The target was ribosomal RNA large subunit methyltransferase H from Alphaproteobacteria.

Target sequence (residues cited without a prefix): MILKIVRHLLKIKIVSVGEFKNNKLKLIFYDYVKKLPWNIDLKEIKQTKHKNSSLRKEKDSLNLLDYVGKNDLIICLDKSGKSISTQTLKQFISEWETYSKNINFLIGGPEGISNECLTKSDQIISFGRMTWPHLLARVMLAEQLYRVSSIISNHPYHRN

Starting antibody Fv (heavy chain H: and light chain L:, each numbered sequentially): VH: EVQLVQSGAEVKKPGESLRISCKGSGYTFTNYSIEWVRQMPGKGLEWMGDIKIFNGATNYSPSFQGHVTISADKSISTAYLQWSSLKASDTAMYYCARREQQDGRYFDYWGQGTLVTVSS VL: DIVMTQTPLSLPVTPGEPASISCKSSQSLLYAFYGLSHLTWYLQKPGQSPQLLIYWASNRFSGVPDRFSGSGSGTDFTLKISRVEAEDVGVYYCQNYLRFRATFGQGTKLEIK

Predicted structure:
């Protein structure tokens, strides 16, 4: 018996606080994104201007949530999240494709993502225990997505 | 102090519509999902689907997709399970339960149940 | 979908004796992201709603007596009651919540003989 597998071209939205101010980082980001087999959309949220860092963090986090599509999965990239490997990310991608999920990756500003927003997310992940600049974090995400796509297509970019 | 209070028992005829409710209290309603579970007379538990309260996102068991509608009104901390056309086979006890959206993949608090009887 | 199989379906026990219930899944419940098996145990006492006993295969929920314990990983899981008490009567269900869907086992009815 031949099983019909329903496949869905993944739609991935990266909703991130801050605008690229360094053309080199923007170029590197889109160099990875253009190689991906998935639909990737970047939505940049202007950082709230306020003296109180807690209010900036809270408002920016609410603004991130405003761009999440209904019925989409919400994945926060935050240093408080569980550290993941490339293989774990590959497993997520495979499951999301199999079950036709649309994905929103949320990346906060320098103060991180508010606890209220983290509580509403489906998963909280990190790229390890080190602190990374938020603009670089979106580039690292794009690189890891490309690395996962290379593993799936057996492209020599990834070495075990 | 976490409570889920469900609407009362219903007696209906096949083909009628019905909406039953589940009201949460003692916690921040929008931080959780509400799960719906059916228990037919003398049978086990069957997961029907859920709703993420914060944005209304729904997820249905294939067995119930298209047969029921799950919804919520977060302004009154209430989730709903609705049939547009009941069948006699819908006679069952219906539970709502709460689930944390992230790492929790378990239902920590349950409503008291709503008995739905569908007979001609 | 993942199929959950419980054994036994009926479990008569003398008070004070241990009890053991098996739950097997058709696929691994180990979720590599958390390093945990997403297996949950509920008790439904006669005439009551289900109540949470054990989550993540082995974690007791708040207020659950320590005579209840869960173990296992991957596909094979066990709920143990070290000394059954009269209040433990009811139907025990295992449940997974993996792949965006929840499924329950058939239930194990624990009775005092």
């Amino acid at each position: 018996m031949i099983l019909k597998i329903v496949r869905h071209l993944l739609k991935i939205k990266i909703v991130s606080v801050g605008e690229f101010k360094n053309n080199k980082l923007k170029l590197i980001f889109y160099d990875y994104v253009k190689k991906l087999p998935w639909n990737i959309d970047l939505k940049e949220i202007k950082q709230t201007k306020h003296k109180n860092s807690s209010l900036r963090k809270e408002k920016d986090s609410l603004n991130l949530l405003d761009y999440v599509g209904k019925n989409d999965l919400i994945i926060c990239l935050d240093k408080s999240g569980k550290s993941i490997s490339t293989q774990t990310l590959k497993q997520f991608i495979s499951e999301w494709e199999t079950y036709s999920k649309n994905i929103n990756f949320l990346i906060g500003g320098p103060e991180g993502i508010s606890n209220e927003c983290l509580t509403k997310s489906d998963q909280i992940i990190s790229f390890g225990r080190m602190t990374w600049p938020h603009l670089l974090a979106r580039v690292m995400l794009a690189e890891q997505l490309y690395r996962v796509s290379s593993i799936i297509s057996n492209h020599p970019y990834h070495r075990n | 102090e976490v409570q889920l209070v469900q609407s009362g028992a219903e007696v209906k005829k096949p083909g009628e519509s019905l909406r039953i409710s589940c009201k949460g209290s003692g916690y921040t309603f929008t931080n959780y999902s509400i799960e719906w579970v059916r228990q037919m007379p003398g049978k086990g538990l069957e997961w029907m689907g859920d709703i993420k309260i914060f944005n209304g996102a729904t997820n249905y068991s294939p067995s119930f997709q298209g047969h029921v509608t799950i919804s919520a009104d977060k302004s009154i901390s209430t989730a709903y399970l609705q049939w547009s056309s009941l069948k006699a086979s819908d006679t069952a006890m219906y539970y709502c339960a709460r689930r944390e959206q992230q790492d929790g993949r378990y239902f920590d608090y349950w409503g008291q149940g709503t008995l739905v009887t569908v007979s001609s | 979908d993942i199929v959950m199989t419980q054994t036994p379906l009926s479990l008569p026990v003398t008070p004070g004796e241990p009890a053991s219930i098996s739950c097997k899944s058709s696929q691994s419940l180990l979720y590599a992201f958390y390093g945990l098996s997403h297996l949950t145990w509920y008790l439904q006492k006669p005439g009551q709603s289900p109540q949470l006993l054990i989550y993540w295969a082995s974690n007791r929920f708040s207020g659950v007596p320590d005579r209840f314990s869960g173990s296992g990983s991957g596909t094979d899981f066990t709920l143990k009651i070290s000394r059954v008490e009269a209040e433990d009567v009811g139907v025990y269900y295992c449940q997974n919540y993996l792949r965006f869907r929840a499924t329950f086992g058939q239930g194990t009815k624990l009775e005092i003989k």

All structures and effects reported here were computed, not measured.

## Round 1: H:N59G

Variant H:N59G had far lower predicted affinity than the running best, still the starting design, and was discarded. H:Asn59, in CDR-H2, had only grazed the target's Lys101, and the variant could not be placed reliably on the target. So faint a contact did not explain the loss, although glycine may have loosened the local backbone.

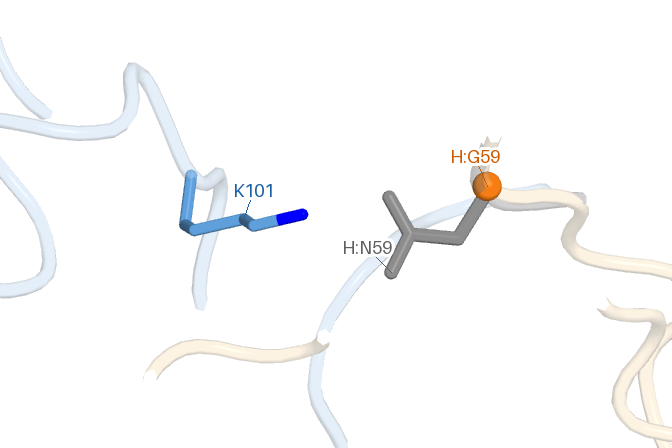
H:N59G laid onto the earlier pose near Lys101, with the old side chain gray, the new residue orange and the target blue. In every panel, a dashed line is a polar contact in that particular model; the description keeps to bonds found in a majority of the models.

## Round 2: L:F33P

L:F33P was predicted to render the binder far less potent than the running best and was rejected. In CDR-L1, L:Phe33 had rested against Lys82, Ile84, Thr88, Phe92 and Ile125, a largely nonpolar patch spanning loop, helix and strand. No dependable pose emerged with proline, which probably could not cover this surface and may have distorted the binder's loop.

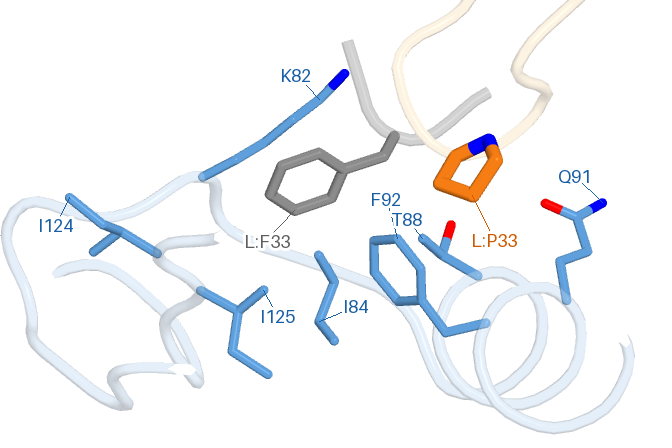
L:F33P with Lys82, Ile84, Thr88, Phe92 and Ile125.

## Round 3: H:Q101I

Carrying H:Q101I, the binder was predicted to bind better and became the running best. H:Gln101, in CDR-H3, had skimmed Thr119 to Asp122, whereas isoleucine packed against Lys120, plausibly favoring the hydrocarbon part of that side chain. L:Tyr34 also gained contact with Lys82. The improvement came despite the loss of hydrogen bonds from H:Asn31 to Lys120 and from H:Gln102 to the Thr119 backbone.

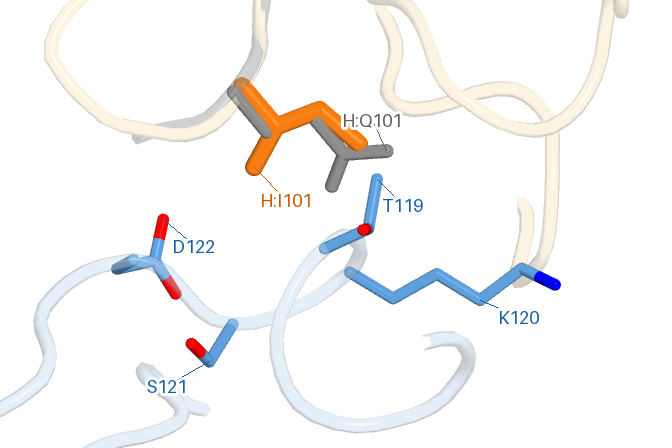
H:Q101I beside Thr119, Lys120, Ser121 and Asp122.

## Round 4: L:F33Y

With L:F33Y included, the binder was expected to underperform the running best by a wide margin, so phenylalanine stayed. The original ring had lain on the patch around Ile84 and Phe92, but the tyrosine variant had no reliable pose. The added hydroxyl may have been difficult to accommodate among nonpolar neighbors.

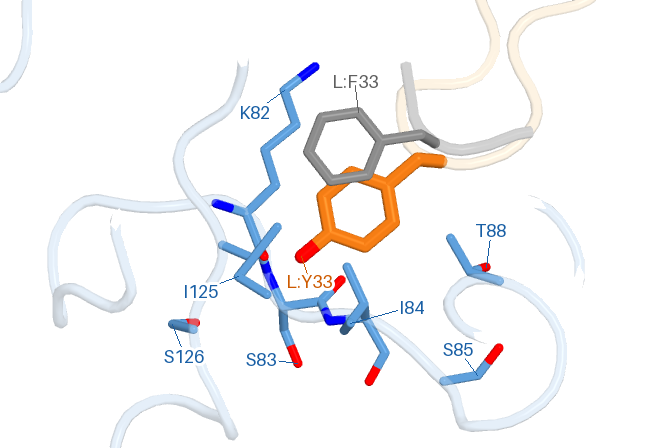
L:F33Y laid onto the earlier pose near Lys82, Ile84, Thr88 and Ile125.

## Round 5: H:I101K

H:I101K sharply reduced predicted binding, and isoleucine was retained. H:Ile101 had packed against Lys120, while the lysine variant yielded no trustworthy complex. Repulsion between neighboring positive charges was a plausible cause, and the nearby Asp122 apparently did not compensate.

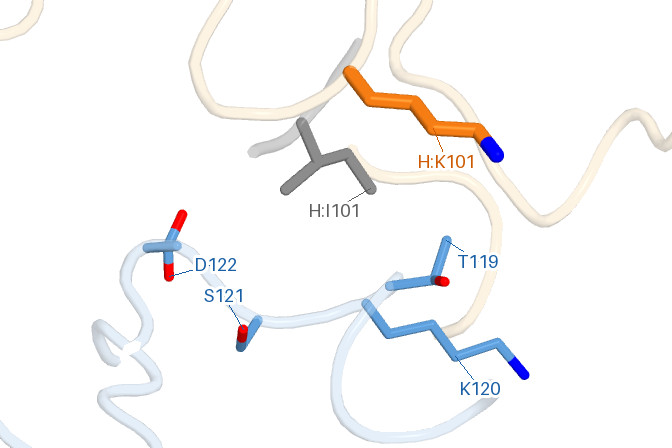
H:I101K beside Thr119, Lys120, Ser121 and Asp122.

## Round 6: L:L30Y/L:R99N

Variant L:L30Y/L:R99N had higher predicted affinity and became the running best. In CDR-L1, L:Leu30 had made no stable contact, whereas L:Tyr30 hydrogen-bonded through its backbone to Gln91. In CDR-L3, L:Arg99 had leaned on Tyr99, whereas L:Asn99 formed a backbone hydrogen bond to Glu95.

L:Tyr31 also engaged Gln91 and Glu95, and H:Asp103 paired backbone to backbone with Asp122, although the contacts of H:Asn31 with Thr119 and L:Tyr34 with Lys82 lapsed. A closer fit to the target's helix may have helped, but neither mutation could be credited individually.

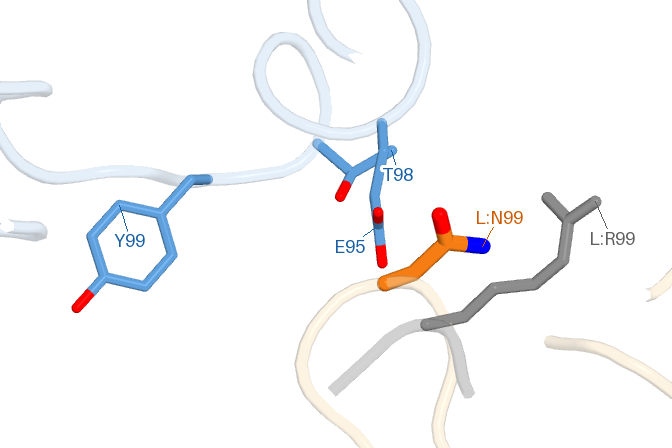
L:R99N with Glu95, Thr98 and Tyr99.

## Round 7: H:I101Q/L:F33L

H:I101Q/L:F33L was predicted to leave the binder much less potent than the running best, and both mutations were dropped. The restored glutamine merely brushed the region around Lys120, as isoleucine by then also did. L:Leu33 kept Lys82, Thr88 and Phe92 but lost Ile84 and Ile125. The hydrogen bonds of H:Asp103 to Asp122 and L:Tyr31 to Glu95 also disappeared. Leucine seemed too small for the patch, but the reversal of an earlier favorable mutation could also have contributed.

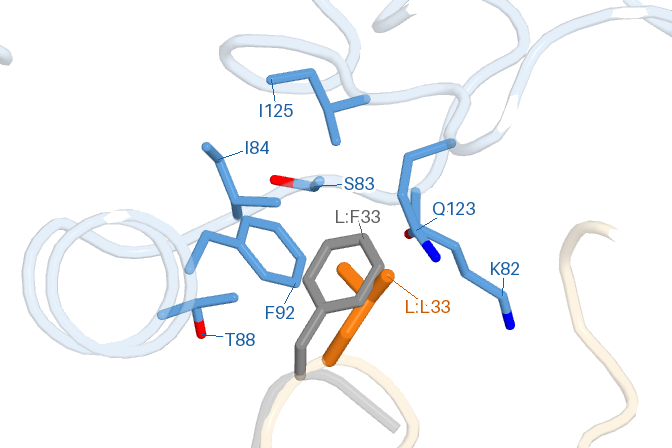
L:F33L with Lys82, Ile84, Thr88, Phe92 and Ile125.

## Round 8: L:Y30F

Carrying L:Y30F, the binder was predicted to bind like the running best, which remained unchanged. The backbone hydrogen bond of L:Tyr30 to Gln91 faded to a marginal contact with phenylalanine. Neither that bond nor the tyrosine hydroxyl therefore appeared essential.

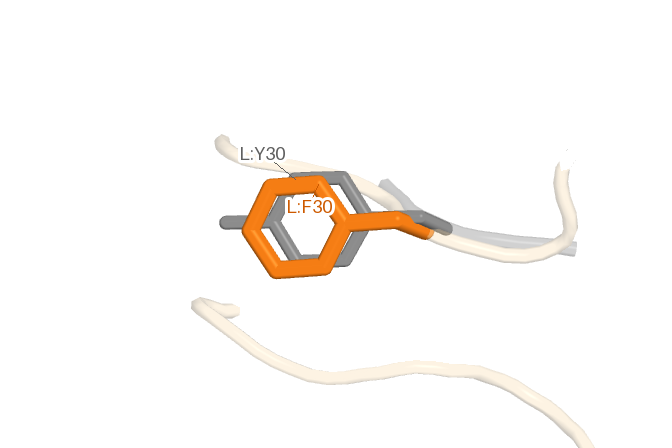
L:Y30F, with no target residue close enough to be drawn.

## Round 9: H:F54P

With H:F54P, the binder was expected to track the running best closely, and the mutation was not adopted. H:Phe54, in CDR-H2, had contacted Ile74 and Lys120, while proline kept only Lys120. H:Asp103 lost its bond to Asp122, but H:Asn55 gained a hydrogen bond to the Lys120 backbone, and H:Gln102 bonded to Ser121 and Gln123. These gains may have offset the losses, leaving this aromatic ring dispensable.

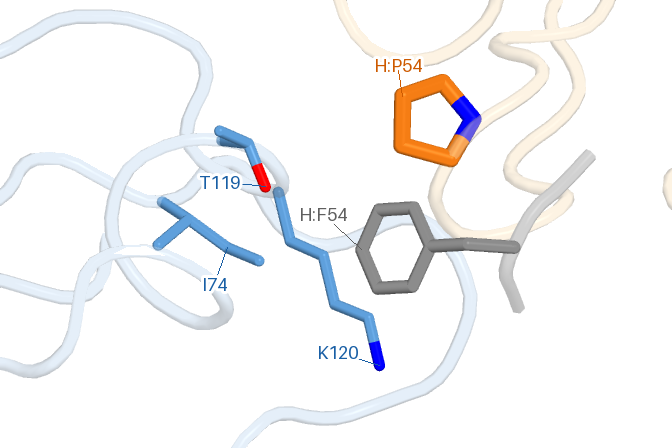
H:F54P with Ile74, Thr119 and Lys120.

## Round 10: L:F100M

L:F100M greatly weakened predicted binding and was rejected. In CDR-L3, L:Phe100 had fitted against the strand residue Leu73 and the helical residues Glu95, Trp96 and Tyr99. Methionine reached only Leu73 and Tyr99. The bonds of L:Asn99 to Glu95 and H:Asp103 to Asp122 were lost, and new heavy-chain contacts with Lys70, Lys101 and Thr119 did not make up the difference. A flat, rigid ring probably suited this aromatic site better than a flexible chain.

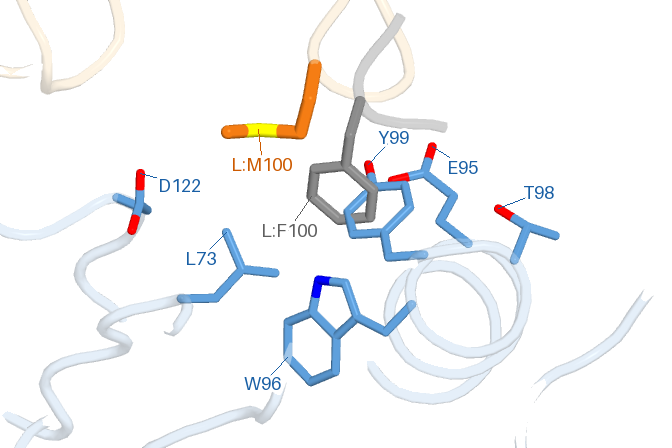
L:F100M with Leu73, Glu95, Trp96 and Tyr99.

## Round 11: H:Q102T

Variant H:Q102T showed higher predicted affinity and became the running best. H:Gln102, in CDR-H3, had by this stage only packed against Ile124. Threonine preserved that contact, hydrogen-bonded to the backbones of Leu118, Thr119 and Ser121, and paired its own backbone with that of Ser121. Its short side chain seemed to hold a hydroxyl against the exposed main chain where the target's helix gives way to a loop.

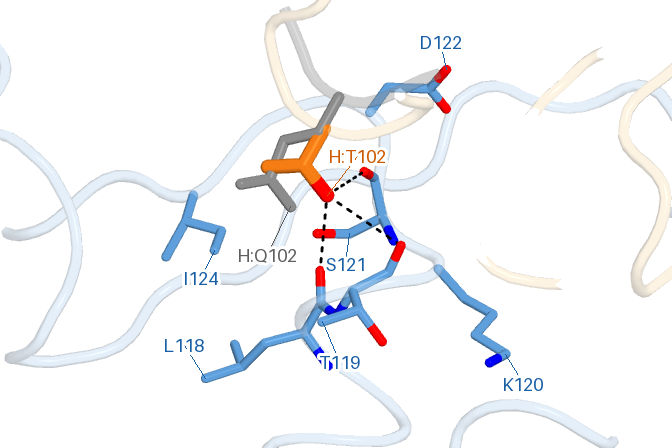
H:Q102T with Leu118, Thr119, Ser121 and Ile124.

## Round 12: H:T102V

H:T102V was predicted to make the binder less potent than the running best, so threonine was kept. Valine has nearly the same shape, with a methyl in place of the hydroxyl. It packed against Thr119 and Ile124 and preserved the backbone pairing with Ser121, but lost the side-chain hydrogen bonds to Leu118, Thr119 and Ser121. This comparison pointed to the hydroxyl as a source of threonine's advantage.

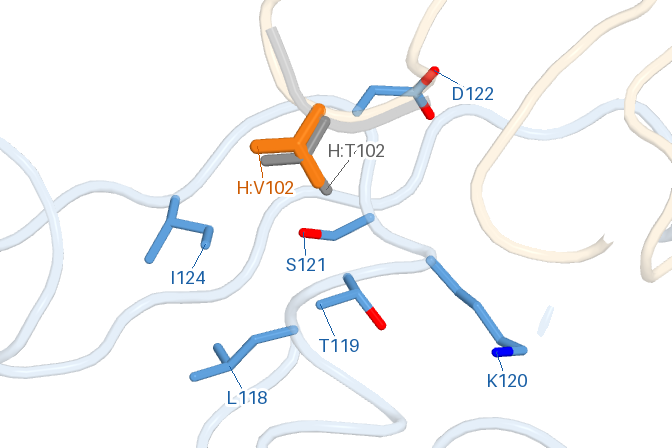
H:T102V with Leu118, Thr119, Ser121 and Ile124.

## Round 13: H:A57G

Carrying H:A57G, the binder was expected to bind about as well as the running best, and alanine remained. H:Ala57, in CDR-H2, had rested on Asn71, whereas glycine only grazed Lys70 and Asn71. The methyl group's contact with this polar loop apparently contributed little.

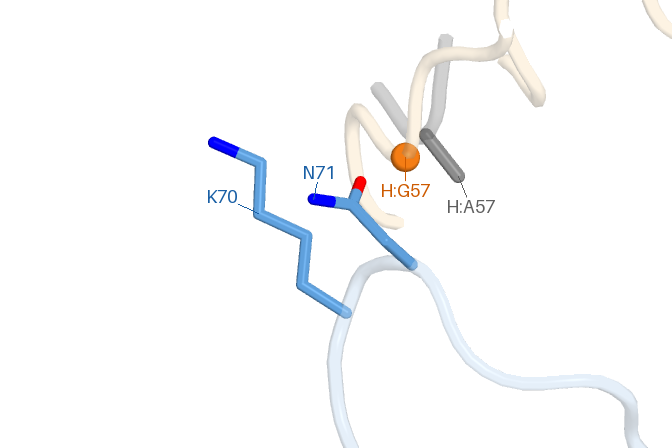
H:A57G beside Lys70 and Asn71.

## Round 14: L:F33Y

L:F33Y reduced predicted binding relative to the running best, though less severely than in round 4, and was again rejected. This time tyrosine was modelled in place, hydrogen-bonding to the backbones of Lys82 and Ile124 and packing against Lys82, Ile84, Thr88 and Phe92. However, it lost phenylalanine's contacts with Ser83 and Ile125, and H:Thr102 lost its backbone pairing with Ser121. Satisfying the hydroxyl may have displaced the ring at a cost the new bonds could not repay.

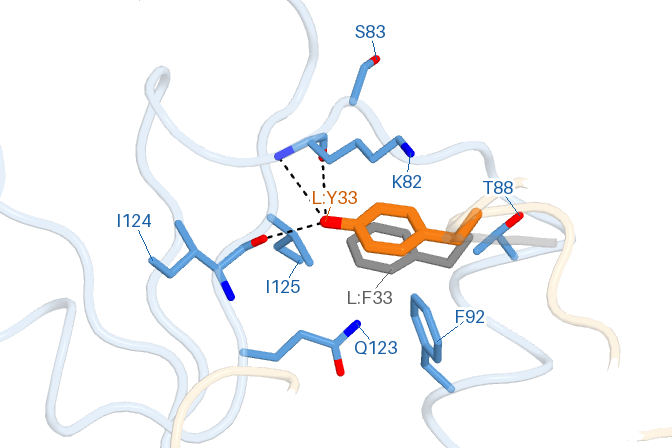
L:F33Y with Lys82, Ser83, Phe92, Ile124 and Ile125.

## The final design

The best design overall came from round 11 and carried H:Q101I/H:Q102T/L:L30Y/L:R99N. It was predicted to bind far better than the starting design, with a confidently modelled interface.

Final sequence: VH: EVQLVQSGAEVKKPGESLRISCKGSGYTFTNYSIEWVRQMPGKGLEWMGDIKIFNGATNYSPSFQGHVTISADKSISTAYLQWSSLKASDTAMYYCARREITDGRYFDYWGQGTLVTVSS VL: DIVMTQTPLSLPVTPGEPASISCKSSQSLYYAFYGLSHLTWYLQKPGQSPQLLIYWASNRFSGVPDRFSGSGSGTDFTLKISRVEAEDVGVYYCQNYLNFRATFGQGTKLEIK

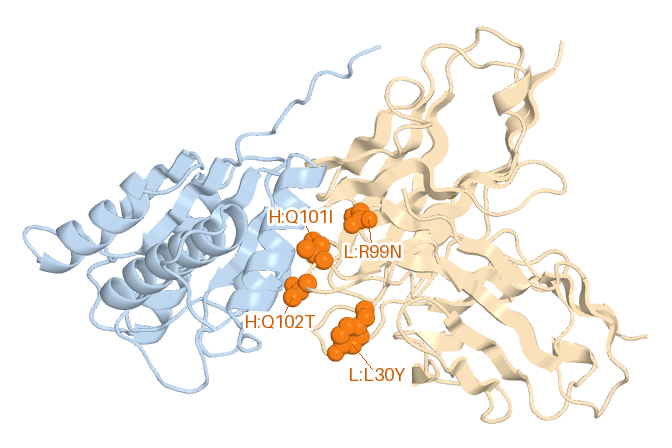
The final complex, with the target pale blue, the binder pale orange and side chains that differ from the start as orange spheres.

The predictions favored an interface carried by phenylalanine at L:33, covering the patch around Ile84, Phe92 and Ile125, and phenylalanine at L:100, against Leu73, Trp96 and Tyr99. In CDR-H3, they favored a small hydroxyl-bearing side chain at H:102, facing the backbone of Leu118 to Ser121, and a nonpolar one at H:101. L:Tyr30 and L:Asn99 were favored as a pair, although phenylalanine served comparably at L:30. The salt bridge from H:Lys52 to Asp122 and the bond from H:Thr58 to Asn71 were present at both start and finish but were never tested.

H:54 tolerated proline and H:57 tolerated glycine. The predictions argued against tyrosine, proline and possibly leucine at L:33, methionine at L:100, lysine at H:101, glycine at H:59 and removal of the hydroxyl at H:102.